User: This antibody Fv covers a patch of strands, flanking helices and loops on a PAS domain-containing protein from unclassified Gemmatimonadota. What is that surface like?

Target: MSIALAATGEHAIVDFERFFIYGVDLMCLAGTDARFIVVNPAFERSLGYTVAELTNRPFLDFIHPDDRDATVAEVGRLADGTPTLAFTNRYQRKDGRYVRLHWRAYPEPGTGLIYATARVDPA

Starting design: VH: QVQLVQSGAEVKKPGASVKVSCKASGYTGSLYFMHWVRQAPGQGLEWMGWITFYSGVANYTQMFQGRVTMTRDTSISTAYMEVSRLRSDDTAVYYCARLPISDVKSFAMDVWGKGTTVTVSS VL: QSALTQPPSASGSPGQSVTISCTGTSSDVGNLNYVSWYQQHPGKAPKLMIYEDSKRASGVPDRFSGSKSGNTASLTVSGLQAEDEADYYCSSPLSYRYVVFGGGTKLTVL

Co-folded model of the target and the binder:
Amino acid sequence: MSIALAATGEHAIVDFERFFIYGVDLMCLAGTDARFIVVNPAFERSLGYTVAELTNRPFLDFIHPDDRDATVAEVGRLADGTPTLAFTNRYQRKDGRYVRLHWRAYPEPGTGLIYATARVDPA
Amino acid sequence: QVQLVQSGAEVKKPGASVKVSCKASGYTGSLYFMHWVRQAPGQGLEWMGWITFYSGVANYTQMFQGRVTMTRDTSISTAYMEVSRLRSDDTAVYYCARLPISDVKSFAMDVWGKGTTVTVSS
Amino acid sequence: QSALTQPPSASGSPGQSVTISCTGTSSDVGNLNYVSWYQQHPGKAPKLMIYEDSKRASGVPDRFSGSKSGNTASLTVSGLQAEDEADYYCSSPLSYRYVVFGGGTKLTVL
């Protein structure tokens, strides 16, 4: 069943916004230009930045320098249509410490859009 | 039913600014983009940019040279678009249009405001 | 440099079918993404008719159909009626950051 059916029914029993807002895992929409479009509140809890701070700069700016080349390569695979099944990189929190994120991602064909989730390793 | 209610027509002089409002009613969520599209008299549709209502982050076309500012007030479900340093060729009808985040892949704007006429003349 | 090219006008008699084309014209738009179609009557806001190339928006009659082949999208209006007289615009995303509109087609019902 399409999202359009759920959105048009009197009995819309799924609140998709709550899945995003209350998700304990990081959830985002990003572009193949290496920028976040939308991030959920789990990003703020895990990284210490506001949503505005995370979306105003390329996400490579938050990534450990040693992980940037691998991240660029992974974005390239997504741009070519290959989903991310397991990828890790280190993000620098606002307090300066690094956390490791474990990513899964799906590229929307032909659009430059990436739908991604991540879980955080304990420090 | 979602409706977008825009502010009334404006007449401005060159060099002034105009701020158009767009209030969403019948919808309580925040996961959508508000797009702004203008149409000069006798012309086609021209996309200006969008704001993510949830975060307040905006993206603009290059052609306004930093003259456009998009903001929103979540407490009253209202988006704003301001054009500064107005010129006579900014005379147009300005539309707001909604795009739910779930539909971003097609940029299919399903709900439109009725438009706000802005006239720039001396 | 990107644009979607539409014919400036199209016409047909009541009951006939009319097809309006929308073609990407530059390297920036050369591989059309999803195409949407909007109808605009004089003095009115645009109304979404077709999205994702061929899906009809809610409340749109099935005599409106969309298709895409290669770099050209088409809107077909079958069983043409007087109220179909309007301007029609195609649009497509150019990456996730931009929307590109075609120049518009004025459909006249003879």
């Amino acid at each position: 069943m399409s999202i359009a059916l759920a959105a048009t029914g009197e009995h819309a029993i799924v609140d998709f916004e709550r899945f995003f807002i209350y998700g304990v895992d990081l959830m985002c929409l990003a572009g193949t230009d290496a920028r976040f479009i939308v991030v959920n509140p789990a990003f703020e809890r895990s990284l210490g930045y506001t949503v505005a701070e995370l979306t105003n700069r390329p996400f490579l700016d938050f990534i450990h320098p040693d992980d940037r080349d691998a991240t660029v390569a992974e974005v390239g695979r997504l741009a070519d249509g290959t989903p991310t099944l397991a990828f890790t990189n280190r993000y620098q929190r606002k307090d300066g410490r690094y956390v490791r994120l474990h990513w899964r991602a799906y590229p929307e064909p032909g659009t430059g859009l990436i739908y991604a989730t991540a879980r955080v390793d304990p420090a | 039913q979602v409706q977008l209610v825009q502010s009334g027509a404006e007449v401005k002089k060159p060099g002034a600014s105009v701020k158009v409002s767009c209030k969403a009613s019948g919808y309580t969520g925040s996961l959508y983009f508000m797009h702004w599209v203008r149409q000069a008299p006798g012309q086609g549709l021209e996309w200006m940019g969008w704001i993510t209502f949830y975060s307040g982050v905006a993206n603009y076309t290059q052609m306004f040279q930093g003259r456009v500012t998009m903001t929103r007030d979540t407490s009253i479900s209202t988006a704003y678009m301001e054009v500064s340093r107005l010129r006579s060729d900014d005379t147009a009808v300005y539309y707001c249009a909604r795009l739910p985040i779930s539909d971003v892949k097609s940029f299919a704007m399903d709900v439109w405001g009725k438009g706000t006429t802005v006239t720039v003349s001396s | 440099q990107s644009a979607l090219t539409q014919p400036p006008s199209a016409s047909g008699s009541p009951g006939q079918s009319v097809t309006i084309s929308c073609t990407g014209t530059s390297s920036d738009v050369g591989n059309l993404n999803y195409v949407s179609w909007y109808q605009q009557h004089p003095g009115k806001a645009p109304k979404l008719m077709i999205y994702e190339d061929s899906k009809r928006a809610s409340g749109v009659p099935d005599r409106f159909s969309g298709s895409k082949s290669g770099n050209t999208a088409s809107l077909t209006v079958s069983g043409l009626q007087a109220e179909d007289e309007a301007d029609y615009y195609c649009s497509s995303p150019l990456s996730y950051r931009y929307v590109v509109f075609g120049g518009g087609t004025k459909l006249t019902v003879l």

Model: The target's strands present hydrophobic L29, I37, V38 and L113, and a helix adds F20 and I21. The site also includes acidic E17, D33 and E108. Target residues have no prefix, while H: and L: mark the binder's heavy and light chains, numbered sequentially rather than by an antibody scheme. All structures and outcomes here are computed predictions, not measurements.

User: What does the first trial, H:Y54M+H:V104F, do? H:Y54 rests against I21 and V51, while H:V104 grazes L29, L113 and Y115.

Model: Predicted affinity decreases, so the start remains the working design. The variant has no reliably modelled pose. Losing a ring at H:54 or adding bulk at H:104 could be responsible.

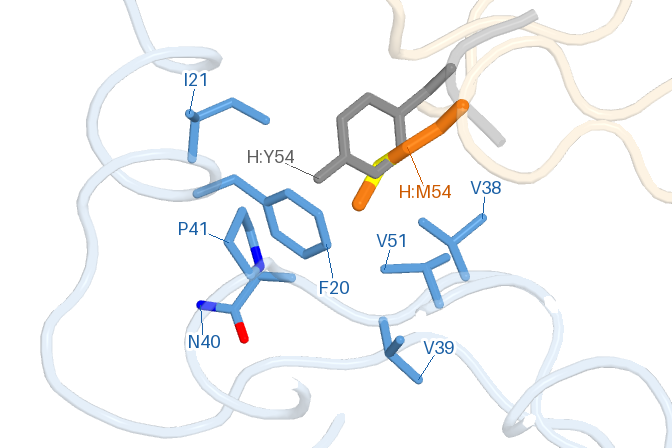
H:Y54M is shown near I21 and V51, with the old side chain gray, the new one orange and target residues blue. Here and below, any dashes link polar atoms that lie close in one sampled model; the description keeps to bonds found in a majority of the models.

User: What about H:G29M+H:Y54L? It replaces the same tyrosine, plus a glycine that brushes E17.

Model: Computed binding goes down, and the pose is again uncertain. Both trials remove the tyrosine, hinting that its broad ring suits I21 and V51, but neither isolates that swap.

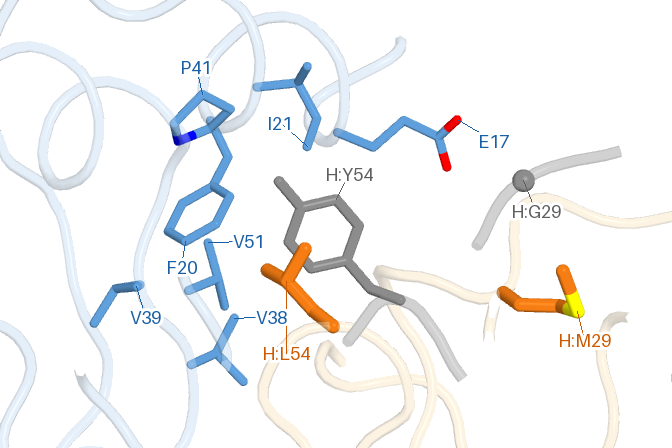
H:Y54L+H:G29M appears with target E17, I21 and V51.

User: In H:F33H+L:Y34I, the phenylalanine lies against I37 and V38, and the tyrosine just reaches E108. What happens?

Model: The pair is predicted to be deleterious. No dependable pose emerges, though polar histidine is plausibly a poorer partner for those hydrophobic residues.

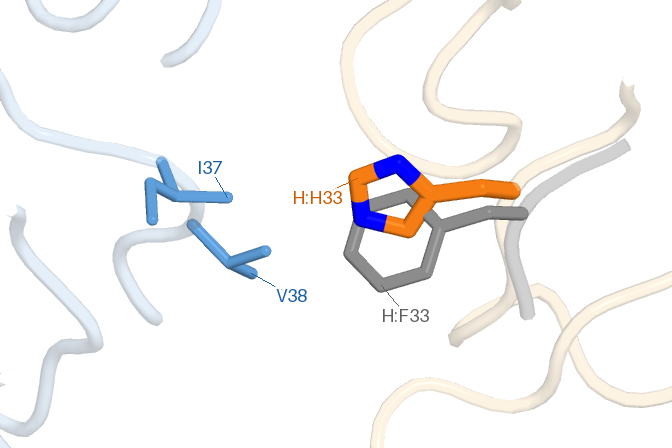
H:F33H is drawn beside target I37 and V38.

User: And L:N33H+L:Y96D? L:N33 skims G110 and T111. L:Y96 nestles against G31, D33, I37 and L113, hydrogen bonding to D33.

Model: Predicted binding is reduced. The new contacts cannot be read with confidence, but aspartate would remove the ring's packing surface and bring negative charge toward D33.

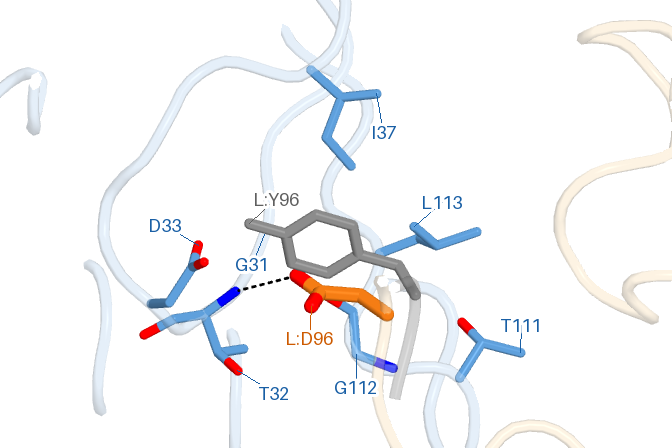
L:Y96D is shown among target G31, D33, I37 and L113.

User: How does H:T52V+H:D103R fare? H:T52 lightly touches I37 and V38, and H:D103 has no consistent target contact.

Model: Predicted affinity increases greatly, and this becomes the working design. H:V52 only grazes I37 and H:R103 finds no steady partner, so their own contacts do not explain the gain. Elsewhere, H:Y54 now packs against V38, H:V104 against L113 and L:Y34 against T111, while H:F33 and H:I101 lose their packing with V38. The loops may settle differently, or replacing aspartate may suit this acidic site.

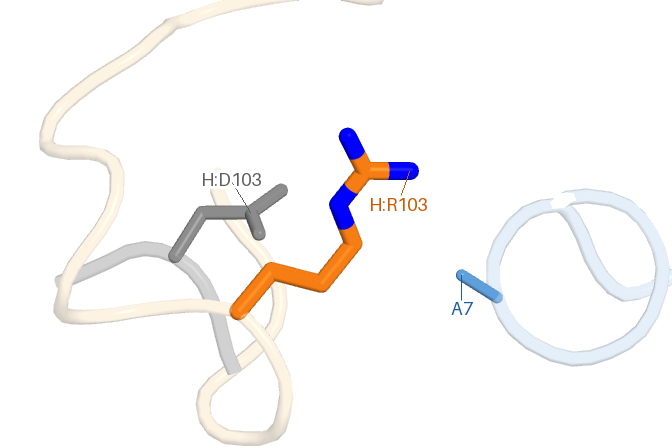
H:D103R is pictured with target A7.

User: From there, what does H:F107Y+L:N33K do? H:F107 leans on T111, and L:N33 brushes G110.

Model: It is predicted to be roughly neutral and is not carried forward. H:Y107 has no stable target contact, whereas L:K33 packs against G110, so a loss and a gain may cancel.

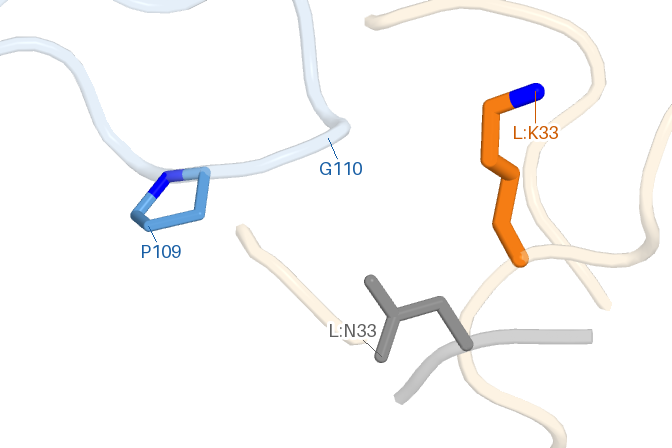
L:N33K appears beside target P109 and G110.

User: What about H:G29N+H:L31W? H:G29 grazes E17, while H:L31 sits against E17 and F20 and hydrogen bonds to E17 through its backbone.

Model: Computed binding goes down sharply, with no trustworthy pose. Tryptophan may be too large for the leucine's place, although losing glycine's flexibility could also matter.

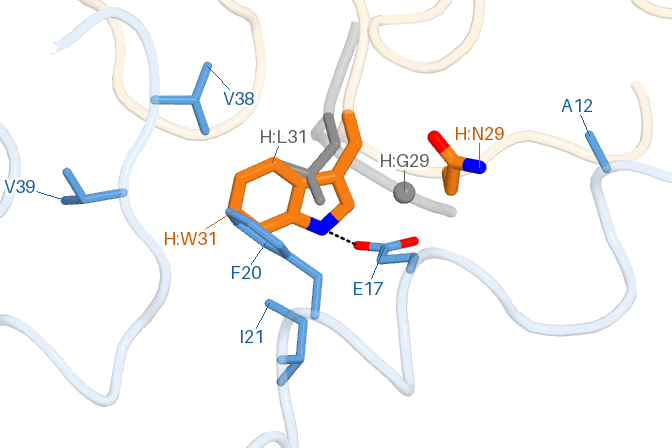
H:L31W+H:G29N is shown with target E17, F20 and I21.

User: H:L31G+H:V57F changes that leucine too, along with a valine resting on T55. What is the result?

Model: These swaps are predicted to be very harmful. The binder cannot be placed confidently, but glycine would leave no side chain to cover F20, and phenylalanine might crowd T55.

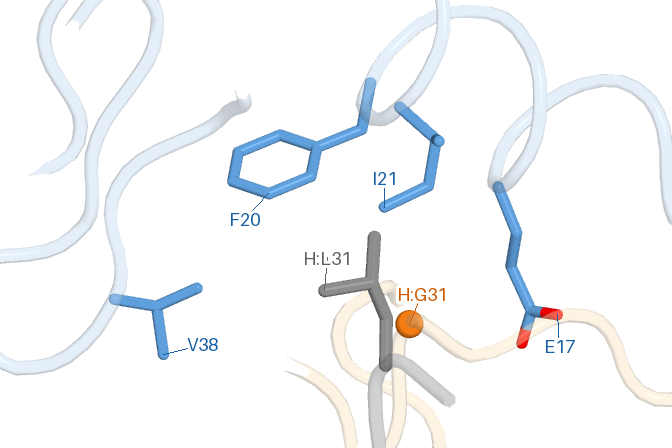
H:L31G is drawn near target E17, F20 and I21.

User: And H:L31V+H:R103Y, replacing the leucine on E17 and F20 and the arginine that lacks a steady partner?

Model: Predicted affinity decreases. H:V31 keeps the leucine's contacts and adds I21, while H:Y103 packs against target H11 and hydrogen bonds to it. H:V52 gains V38, and H:Y54 trades V38 for P41. These contacts do not readily explain the decline. Leucine's shape or arginine's charge may simply fit better.

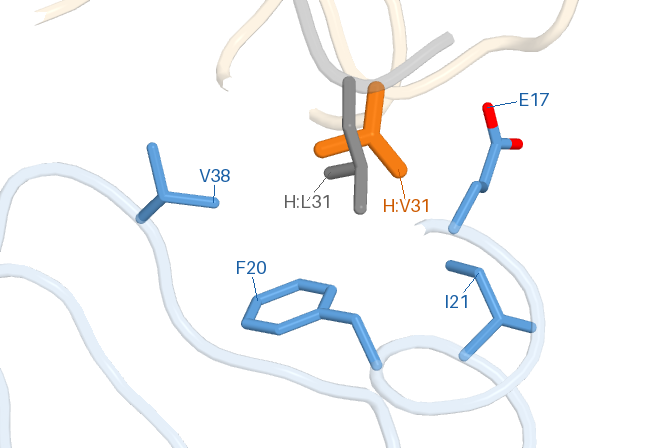
H:L31V appears with target E17, F20, I21 and V38.

User: In H:F107R+L:R97G, the original phenylalanine contacts T111 and the original arginine forms a salt bridge with D33. How does it compare?

Model: Predicted binding is greatly reduced, and the pose is unresolved. Glycine cannot pair with D33, and a charge at H:107 may be costly to bury. Either could account for the loss.

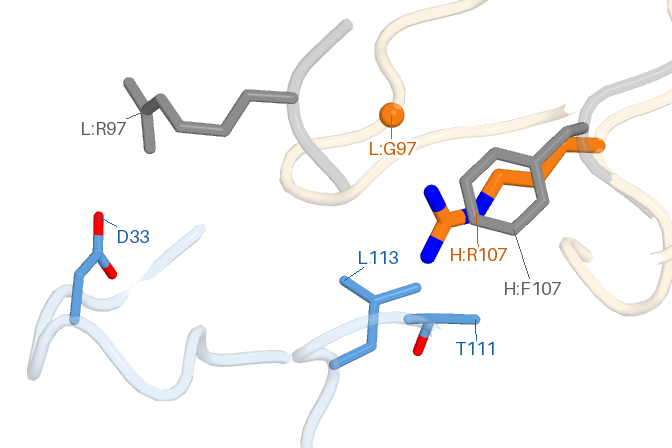
H:F107R+L:R97G is overlaid on the working design's pose, with target D33, T111 and L113.

User: What does H:F33Y+H:V104D do? H:F33 now rests on I37, and H:V104 on L113.

Model: The combination is predicted to be deleterious. H:Y33 only skims L29, I37 and L113. H:D104 keeps L113 and hydrogen bonds to Y115, but sits close to E108. H:Y27 gains a hydrogen bond to D15 and H:V57 gains packing with I37, while H:K105 loses its salt bridge to E108 and L:Y34 its packing with T111. Repulsion from E108 may outweigh the new bonds.

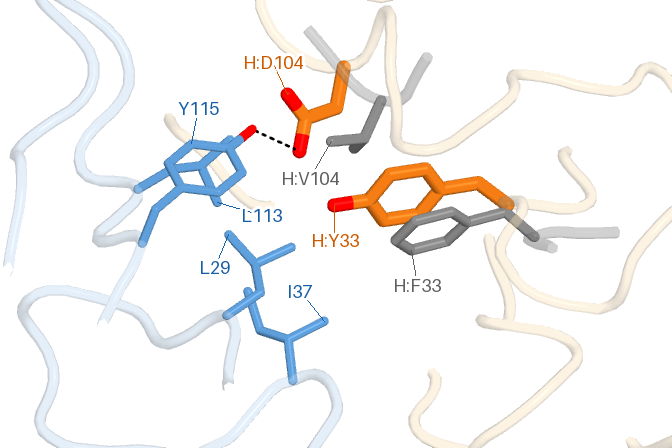
H:V104D+H:F33Y is shown with target L29, I37, L113 and Y115.

User: How about H:F107Y+L:Y96K? H:F107 touches T111, and L:Y96 still lies against G31, I37 and L113 and bonds to D33.

Model: Computed binding goes down steeply, leaving no reliable pose. Because H:F107Y is part of an earlier neutral pair, suspicion falls on L:Y96K. Variants with either charge at L:96 fare worse, suggesting that this spot favors tyrosine's ring and hydroxyl.

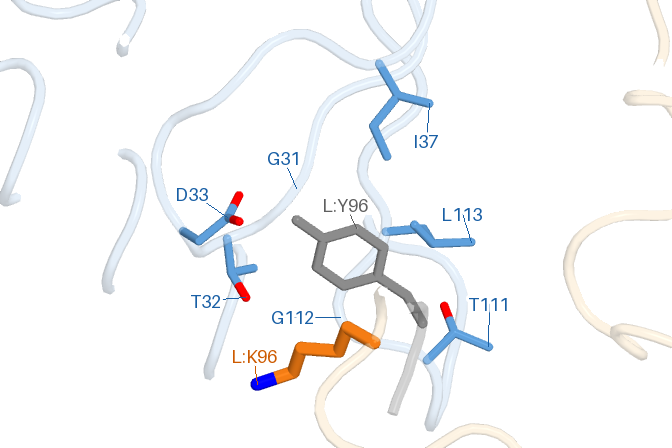
L:Y96K is pictured among target G31, D33, I37 and L113.

User: And H:S30D+H:K105E? H:S30 hydrogen bonds to E17 through both backbone and side chain. H:K105 packs against E108 and forms a salt bridge with it.

Model: Predicted binding is reduced. H:D30 retains only the backbone bond, H:E105 touches E108 without the salt bridge, and L:Y34 loses its packing with T111. Both swaps put an acid beside a target glutamate, which is the likely cost.

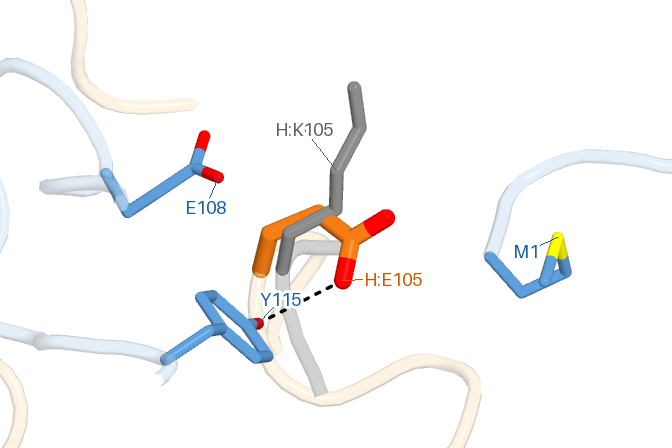
H:K105E appears with target M1, E108 and Y115.

User: What happens with H:L99Q+H:V104G? H:L99 has no lasting target contact, and H:V104 sits against L113.

Model: Computed binding goes up substantially, making this the working design. H:Q99 also lacks a steady partner, and H:G104 lightly touches E108, T111, L113 and Y115. H:F33 loses its packing with I37 and H:K105 its salt bridge, so these contact changes do not explain the gain. Glycine may let the loop fit the strands more comfortably than valine, phenylalanine or aspartate does, but H:L99Q could also contribute.

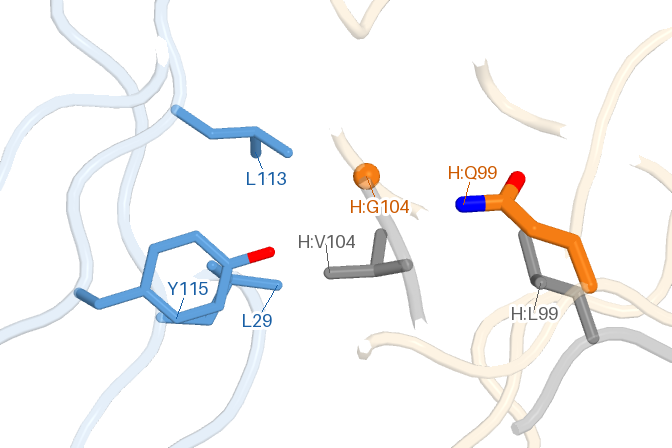
H:V104G+H:L99Q is drawn with target L29, L113 and Y115.

User: Which design is best overall?

Model: It carries H:T52V+H:L99Q+H:D103R+H:V104G with an unchanged light chain. Its predicted binding is greatly improved over the start, and its interface is confidently modelled.

Final design: VH: QVQLVQSGAEVKKPGASVKVSCKASGYTGSLYFMHWVRQAPGQGLEWMGWIVFYSGVANYTQMFQGRVTMTRDTSISTAYMEVSRLRSDDTAVYYCARQPISRGKSFAMDVWGKGTTVTVSS VL: QSALTQPPSASGSPGQSVTISCTGTSSDVGNLNYVSWYQQHPGKAPKLMIYEDSKRASGVPDRFSGSKSGNTASLTVSGLQAEDEADYYCSSPLSYRYVVFGGGTKLTVL

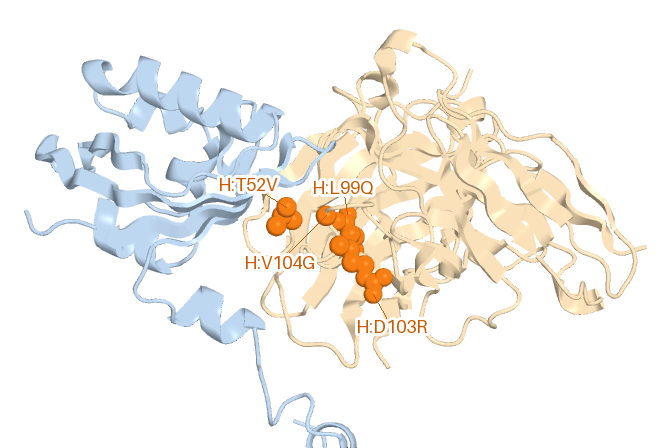
The whole final complex shows the target in pale blue, the binder in pale orange and side chains that differ from the start as orange spheres.

User: What does this target want from a binder?

Model: The predictions favor hydrophobic packing combined with polar partners for the target's acids. At the helices, that means a hydroxyl at H:30 for E17, leucine at H:31 for F20, tyrosine at H:54 spanning I21 and strand residue V38, and valine at H:57 for T55. Across the strands and loops, H:I101 covers L29, H:F107 covers T111 and L113, and H:K105 lies against E108. Polar H:S55 and L:N33 hydrogen bond to the backbones of I37 and G110, respectively. L:Y96 supplies broad aromatic packing and a hydrogen bond to D33, which also pairs with positive L:R97.

The predictions also favor H:V52 with H:R103, and H:Q99 with H:G104, although these pairs hardly touch the target. They disfavor acids facing E17, D33 or E108, resizing H:L31, and replacing the tyrosines at H:54 or L:96. Since every trial combines swaps, each single-position preference remains an inference.